# Designing a minibinder for TM_0687

The target is TM_0687, a nucleoid-associated protein from Thermotoga maritima. The site is mostly helical, with contributions from a strand and a loop.

Target sequence: MKKIKSFGGKSLGGGKQEKILKDFARMQEELQKKIQELEESFSQIEVEASVGGGAVRIVATCDRRVKDIEIDEDLKEDFDTLKDLLIAGMNEVMEKIEKRREEEMSKITQQFGIPGLM

The starting design is a 91-residue minibinder that meets this site mainly through its second and third helices.

Starting sequence: SAKERAQRFADRAEEYLLQELAKLGDGSEESRMIKFEIKTRFAIAKRFARKLQDDEDKTDEVADQLLEMFKELKQRIERQIREMRARQRRQ

Here is the predicted structure of the unmutated complex.
Amino acid sequence: MKKIKSFGGKSLGGGKQEKILKDFARMQEELQKKIQELEESFSQIEVEASVGGGAVRIVATCDRRVKDIEIDEDLKEDFDTLKDLLIAGMNEVMEKIEKRREEEMSKITQQFGIPGLM
Amino acid sequence: SAKERAQRFADRAEEYLLQELAKLGDGSEESRMIKFEIKTRFAIAKRFARKLQDDEDKTDEVADQLLEMFKELKQRIERQIREMRARQRRQ
Repeated sequence: MKKIKSFGGKSLGGGKQEKILKDFARMQEELQKKIQELEESFSQIEVEASVGGGAVRIVATCDRRVKDIEIDEDLKEDFDTLKDLLIAGMNEVMEKIEKRREEEMSKITQQFGIPGLM
Repeated sequence: SAKERAQRFADRAEEYLLQELAKLGDGSEESRMIKFEIKTRFAIAKRFARKLQDDEDKTDEVADQLLEMFKELKQRIERQIREMRARQRRQ
């Protein structure tokens, strides 16, 4: 929990400035909460790459961890093709991870009226 | 004016924090969420600073909140730098 000074009482007389201060504190708290929730959610957001006509499938989470790799058994006899497809699949999931993270972060900036950051 | 001072402080505080974060090496994947938080929180802070009138008491309260936000983020960045450097030395 981030520490923000209390705007207790009516020390400001209840005018526009008091509302601005209350809105500032509320907006900062909401933003901090949303960012924390997003950061915690990345381990639950999955992306997938399927390459070589489905011969290699890689699943990863948006906290940049590979979750699963499925390899067609026919590739056991073709090491060079397996290496190429693994490289392609890994590069593809890395791209999807970054794209998905940017999409989720953009939702926060749009919610708070600050598009164009980053 | 007091409003202009609050705006200048917010600009300089953000710049300082981003420069400190960049010392970890540009493109660090681990720093991207901290950078996002710095940028978004200061964007909101600057928006509210622009709404202020030149009322010294109320401007002081926003300045106090800006300073607390800056101190919090600075401490978090310094902690992350130490943790990242410790991991890099183990690799």

All structures and effects here come from a model's predictions, and none was measured in a laboratory. Each candidate is made from the best design so far and compared with it. Edited residues always belong to the binder, and their contact partners to the target.

## Q65R

Binder Q65, in helix 3, rests against target F24. What happens when it becomes a longer, positively charged arginine?

Prediction: The modelled interaction gets stronger, and Q65R is carried forward. R65 touches L21 and forms a salt bridge with E18, while binder R41 gains a hydrogen bond to Q32. Several contacts shift together, so the salt bridge need not be the cause.

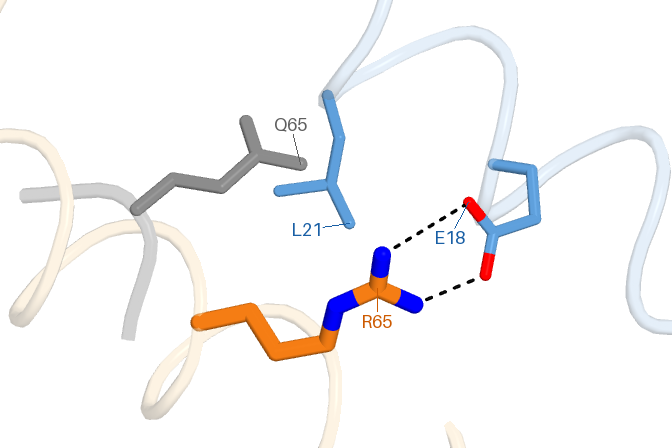
Q65R beside target E18 and L21, with the old side chain in gray, the new one in orange and target residues in blue. Here and below, any dashes link polar atoms that lie close in one sampled model; the description keeps to bonds found in a majority of the models.

## V62A and F70I

In helix 3, V62 touches target Q17 and L21, and F70 touches F24. How does the design respond to smaller side chains at both?

Prediction: Predicted affinity holds steady, and the edits are set aside. A62 keeps only Q17, and I70 just grazes F24, suggesting that the lost packing contributes little.

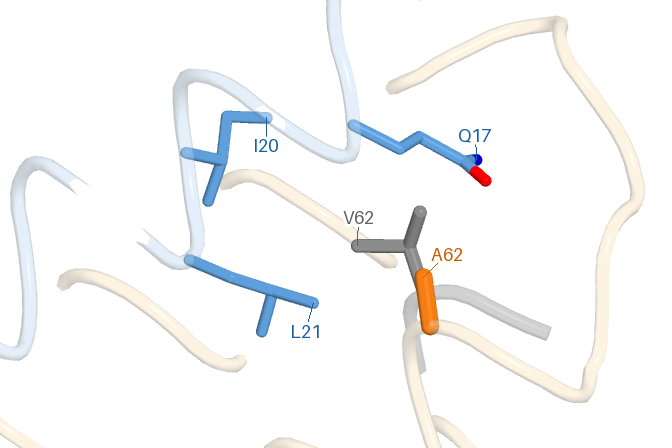
V62A with target Q17, I20 and L21.

## F36G and R65G

F36, in helix 2, lies against target I35, M105, I108 and T109, while R65 meets E18 and L21. What if both become glycine?

Prediction: This candidate is a much poorer predicted binder and is dropped. Both glycines scarcely reach the target. Emptying the largely hydrophobic space around F36 is a plausible cause, but glycine also destabilizes helices, and the two edits cannot be separated.

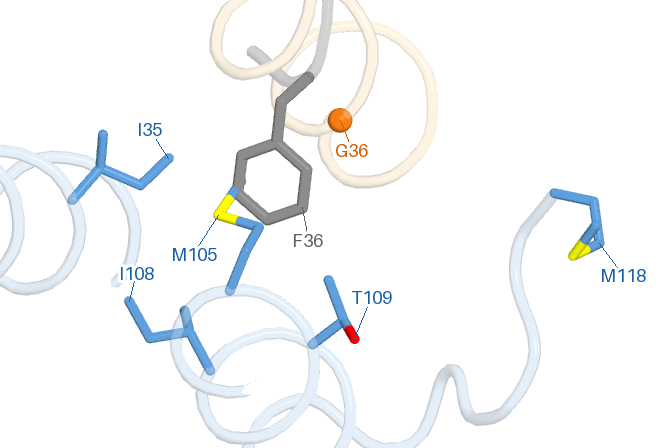
F36G with target I35, M105, I108, T109 and M118.

## T40M and M69L

T40, in helix 2, contacts target L31, I114 and L117. M69, in helix 3, contacts L21, F24 and A25. What do methionine at 40 and leucine at 69 bring?

Prediction: The calculation has no clear preference, so neither is kept. M40 additionally reaches I108, T109 and F112, while L69 retains only F24. The gains and losses may cancel, or may both matter little.

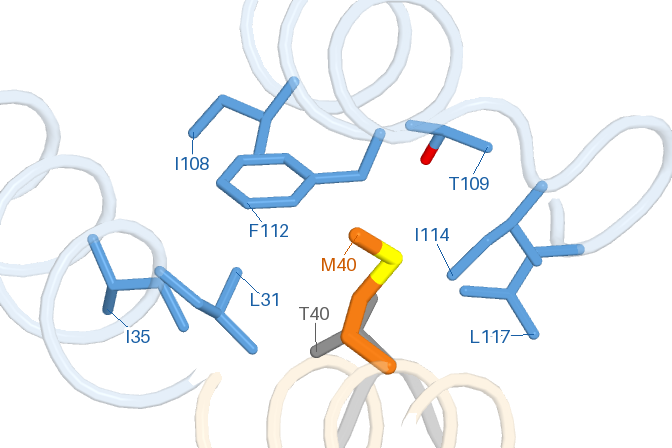
T40M with target L31, I108, T109, F112, I114 and L117.

## A43L and A45L

These helix 2 alanines touch target I114 and F24, respectively. How do two leucines fare against such hydrophobic partners?

Prediction: The candidate is far less likely to bind, by the model, and is discarded. It cannot be placed reliably on the target, so there are no new contacts to read. One or both positions probably lack room for leucine.

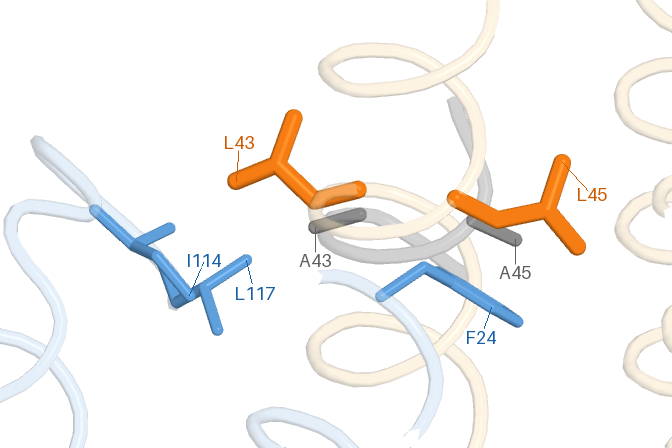
A43L and A45L with target F24, I114 and L117.

## I44Y

I44, in helix 2, nestles among target F24, M27, L31 and F112. What does a tyrosine do here?

Prediction: Predicted affinity decreases, so isoleucine stays. Y44 keeps F24 and M27 but loses the other two, and binder R47 loses its hydrogen bond to the F112 backbone. The large ring with its polar tip seems a poor match for this hydrophobic cluster.

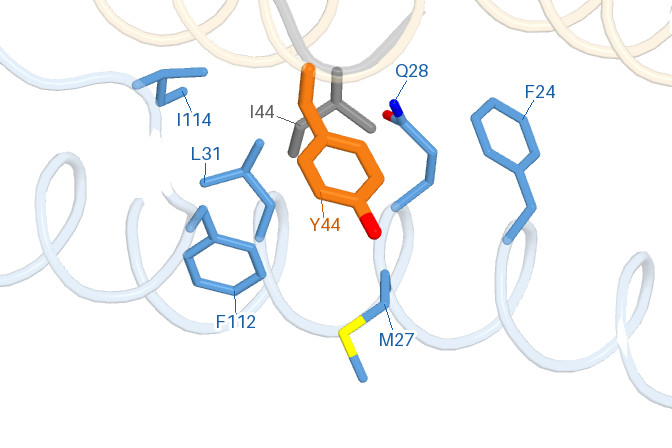
I44Y with target F24, M27, L31 and F112.

## R41A and R65E

R41, in helix 2, hydrogen-bonds to target Q28 and Q32 and leans on L31. R65 pairs with E18. What follows from trimming the first to alanine and reversing the charge of the second?

Prediction: The modelled interaction is essentially unchanged, and the pair is not adopted. A41 keeps only its backbone hydrogen bond to Q28, and E65 touches L21 without a salt bridge. Neither arginine appears essential.

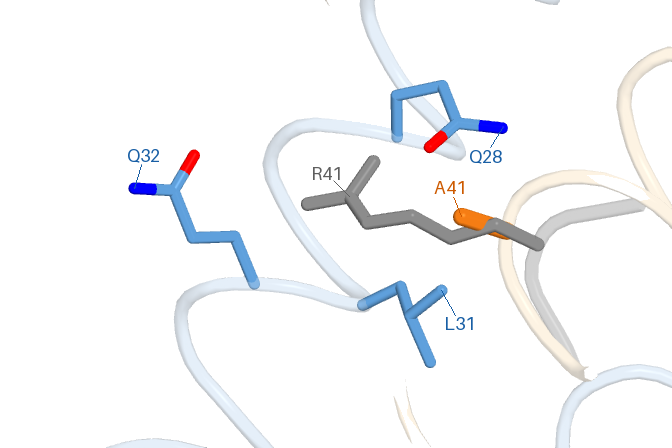
R41A with target Q28, L31 and Q32.

## R41Y and R65Y

The same arginines lie by target Q28, L31 and Q32, and by E18 and L21. How do two tyrosines compare?

Prediction: They come out about level and are left behind. Y41 gives up the side-chain hydrogen bonds but reaches I35, while Y65 touches L12 and L21. Both positions seem to accept varied chemistry.

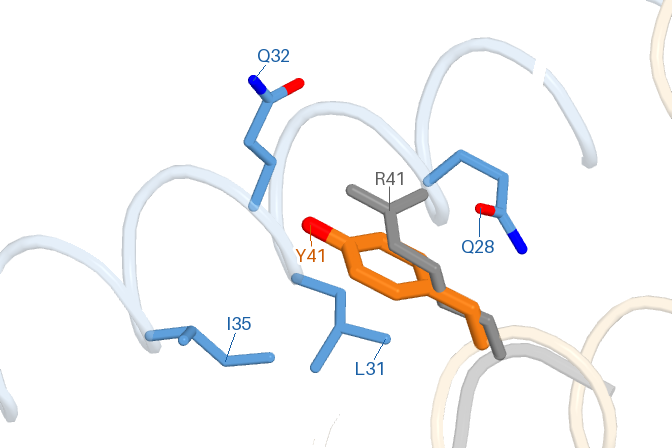
R41Y with target Q28, L31, Q32 and I35.

## I44N and E61V

I44 sits against target F24, M27, L31 and F112, whereas E61, in helix 3, only brushes K10. What if the first becomes polar asparagine and the second nonpolar valine?

Prediction: The calculation strongly disfavors this pair, which is dropped. N44 makes only glancing contacts, and V61 has no lasting partner. A polar amide among hydrophobic residues is the likelier culprit, though it was not tested alone.

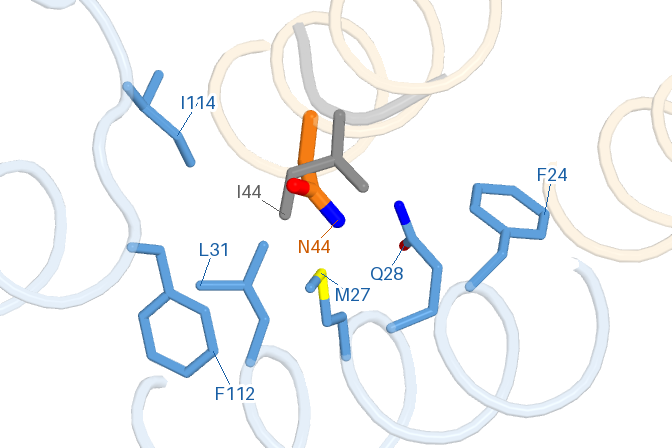
I44N with target F24, M27, L31 and F112.

## T40R and R41E

T40 faces target L31, I114 and L117, and its neighbor R41 bonds to Q28 and Q32. What comes of placing arginine at 40 and glutamate at 41?

Prediction: Predicted affinity decreases sharply, and the edits are discarded. The model finds no dependable arrangement for the complex. Since position 41 has tolerated other residues, suspicion falls on the charge at 40 amid nonpolar partners, although glutamate may contribute.

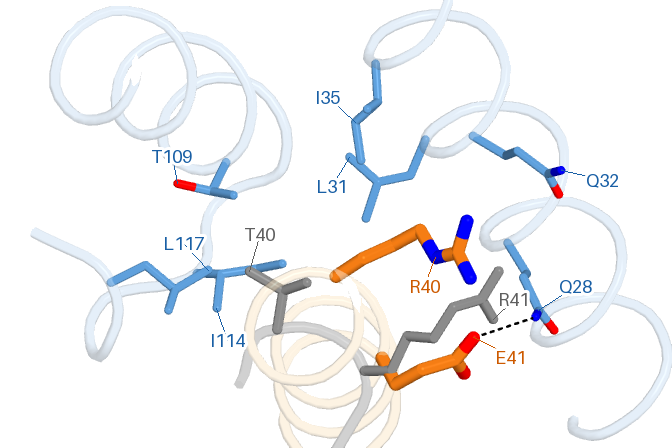
T40R and R41E with target Q28, L31, Q32, I114 and L117.

## R47E

R47, in helix 2, hydrogen-bonds to the backbone of target F112 and G113. What does reversing its charge do?

Prediction: The modelled interaction gets weaker, so arginine remains. E47 makes no consistent contact with the target. The likely reason is that arginine can donate hydrogen bonds to backbone carbonyls at a helix end, whereas glutamate cannot.

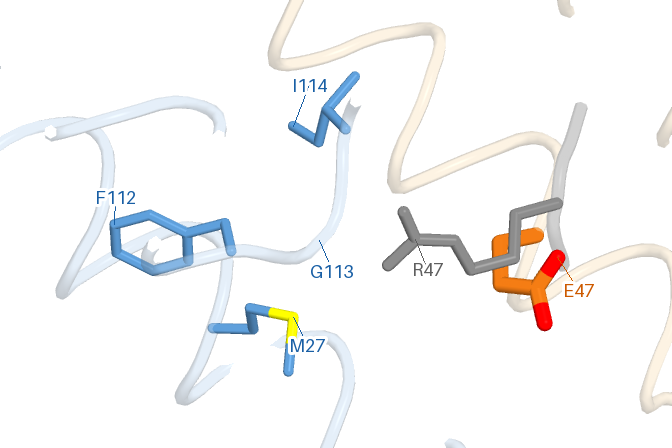
R47E with target F112, G113 and I114.

## E37V and F48M

In helix 2, E37 touches target I35, and F48 spreads across I20, D23, F24 and M27. How do valine at 37 and methionine at 48 perform?

Prediction: The result is a far poorer predicted binder, and it is not kept. V37 still touches I35, but M48 retains only D23 and F24. Losing the broad aromatic face may explain the drop, though valine's weaker preference for helices could also matter.

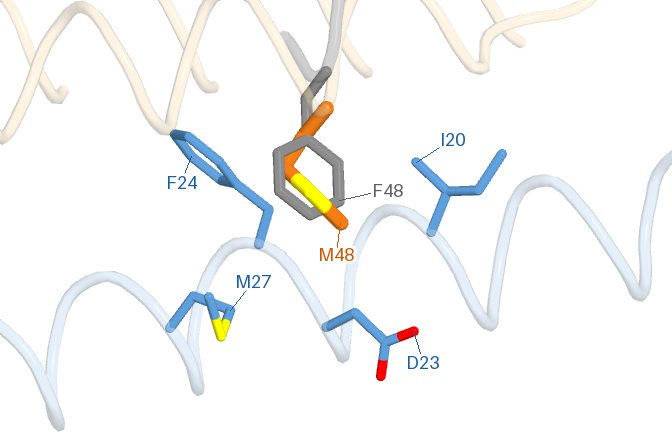
F48M with target I20, D23, F24 and M27.

## R41H

R41 contacts target Q28, L31 and Q32. What changes with histidine as the only edit?

Prediction: Predicted affinity hardly moves, and the edit is passed over. H41 keeps all three neighbors and the hydrogen bonds to Q28, but not the one to Q32. That bond looks dispensable, as does the salt bridge from binder R65 to E18, which also disappears.

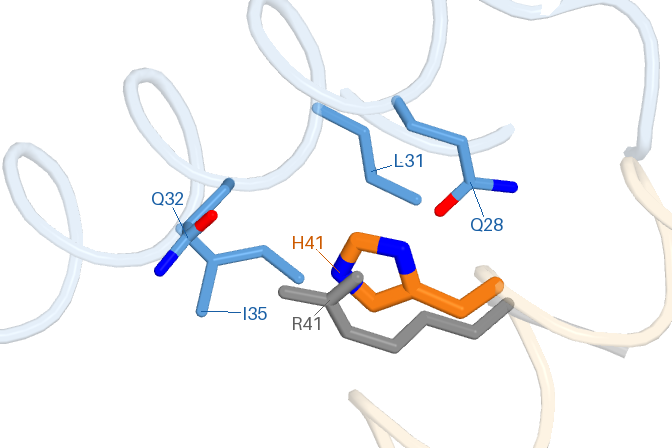
R41H with target Q28, L31 and Q32.

## R32K

Binder R32, in helix 2, sits close to the like-charged target R64. How does lysine compare?

Prediction: The candidate is about as likely to bind, by the model, so R32 stays. K32 forms a salt bridge with E98 but remains near R64, so the balance of charges probably changes little.

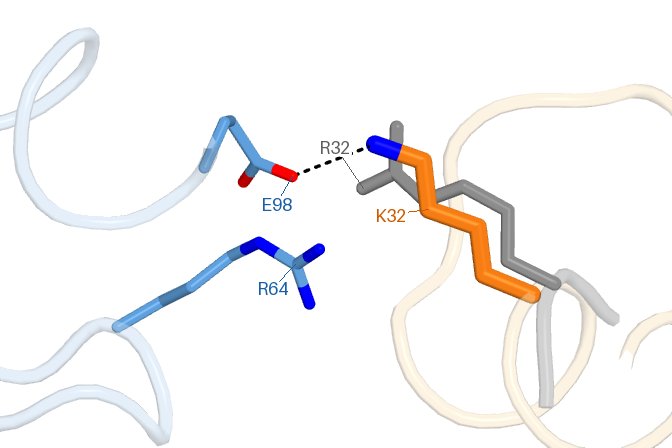
R32K with target R64 and E98.

## E29R

E29, in helix 2, forms salt bridges with target R64 and R101. What happens if it too becomes arginine?

Prediction: The calculation rates the two designs about equally, and E29 is retained. R29 loses both bridges and only skims R64. Perhaps the flexible side chain can turn toward solvent, and these bridges contribute little.

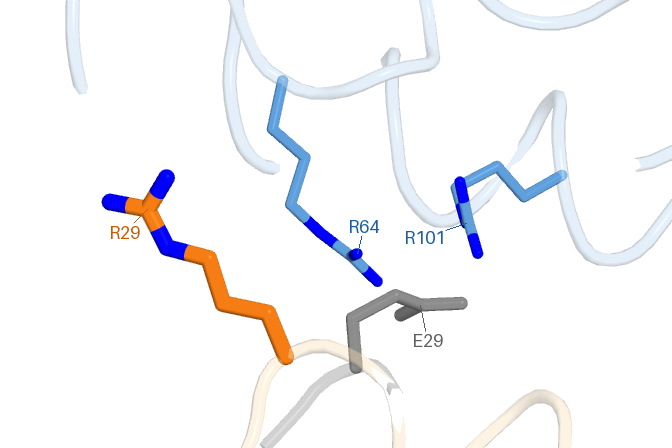
E29R with target R64 and R101.

## F48Y

F48 covers target I20, D23, F24 and M27. What is the effect of adding a hydroxyl to its ring?

Prediction: The modelled interaction stays much the same, and the edit is not taken up. Y48 loses M27 but keeps the other three, consistent with either aromatic ring serving here.

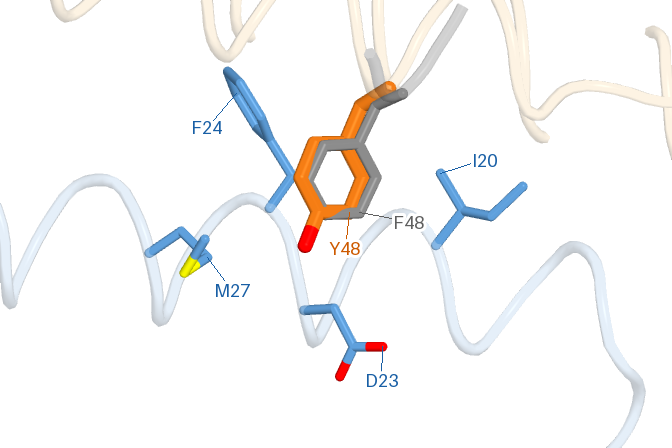
F48Y with target I20, D23, F24 and M27.

## E29D and R41Q

E29 pairs with target R64 and R101, and R41 contacts Q28, L31 and Q32. What about a shorter acid at 29 and neutral glutamine at 41?

Prediction: This is a better predicted binder, and both edits are carried forward. D29 preserves both salt bridges, while Q41 hydrogen-bonds to the Q28 backbone and touches Q28 and L31. Elsewhere, binder M33 gains contacts with F42 and M105. These modest shifts do not clearly explain the gain, and neither edit can take the credit alone.

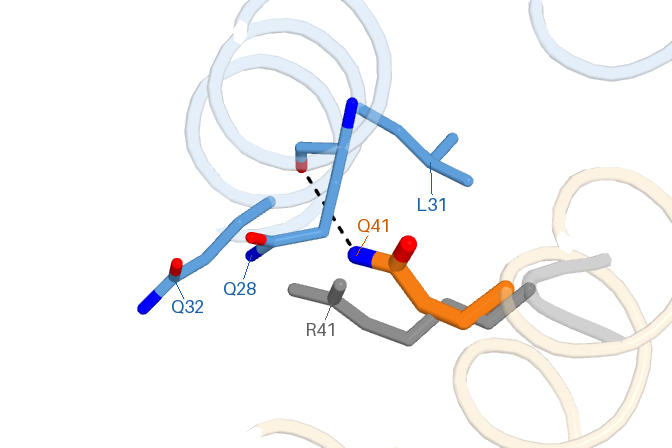
R41Q with target Q28, L31 and Q32.

## F36Y

F36 now contacts target I35, M105, I108, T109 and M118. How does tyrosine fare in this spot?

Prediction: Predicted affinity decreases, so phenylalanine is kept. Y36 hydrogen-bonds to T109 and the M105 backbone and reaches L117, but loses its packing against I108 and T109. The new bonds may not repay the cost of burying a hydroxyl and disturbing the fit.

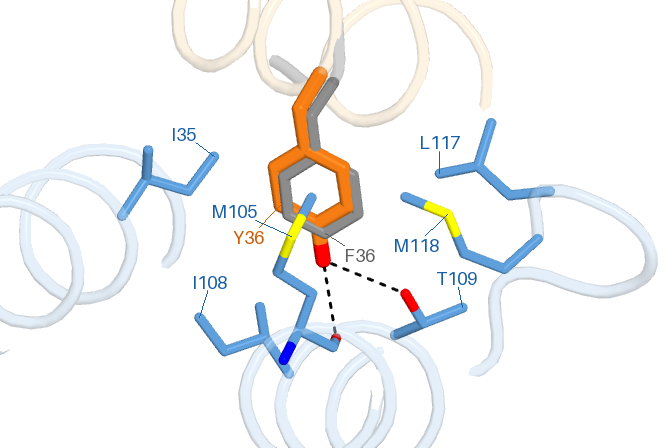
F36Y with target I35, M105, I108, T109, L117 and M118.

## Q53S

Q53, in the loop between helices 2 and 3, hydrogen-bonds through its backbone to target Q17. What does a shorter serine do?

Prediction: The model sees no real difference, and Q53 stays. S53 only just reaches Q17, and binder E56 and T59 lose their contacts with it, suggesting that this edge of the interface matters little.

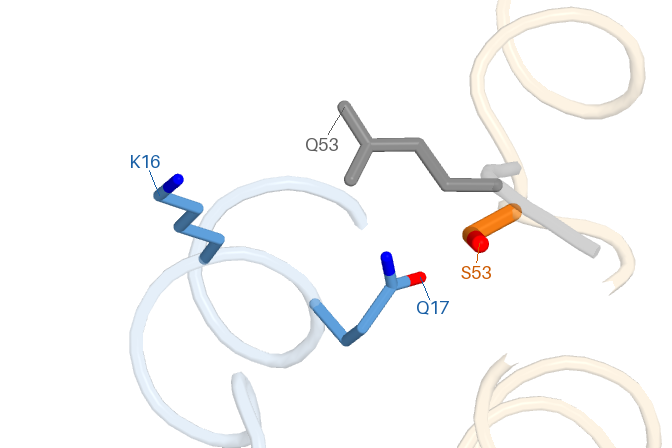
Q53S with target K16 and Q17.

## What this target wants from a binder

The best design overall combines Q65R, E29D and R41Q. Its predicted affinity is far higher than that of the starting design, and the model is confident in its interface.

Final sequence: SAKERAQRFADRAEEYLLQELAKLGDGSDESRMIKFEIKTQFAIAKRFARKLQDDEDKTDEVADRLLEMFKELKQRIERQIREMRARQRRQ

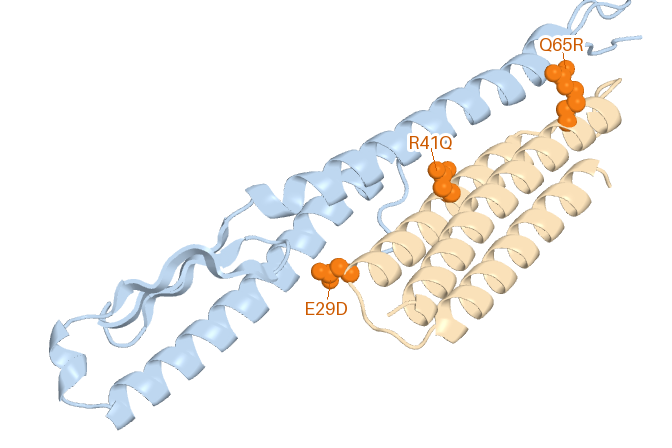
The final complex, with the target in pale blue, the binder in pale orange and side chains that differ from the start as orange spheres.

The predictions favor a closely fitted hydrophobic face on binder helix 2. They prefer phenylalanine at 36 against target I35, M105 and I108, isoleucine at 44 against F24, M27 and F112, and an aromatic ring at 48 against I20 and F24. Beside these, they favor a hydrogen-bond donor such as R47 for the backbone of target F112 and G113.

The calculation disfavors tyrosine at binder positions 36 and 44, and glutamate at 47. Paired edits also suggest keeping 43 and 45 small and 40 uncharged, and avoiding glycine at 36, asparagine at 44 and methionine at 48.

Binder positions 29, 41 and 65 are more permissive. The predictions favor aspartate, glutamine and arginine there, yet several substitutes make little difference, so an extra salt bridge or hydrogen bond is no guarantee of a stronger modelled interaction.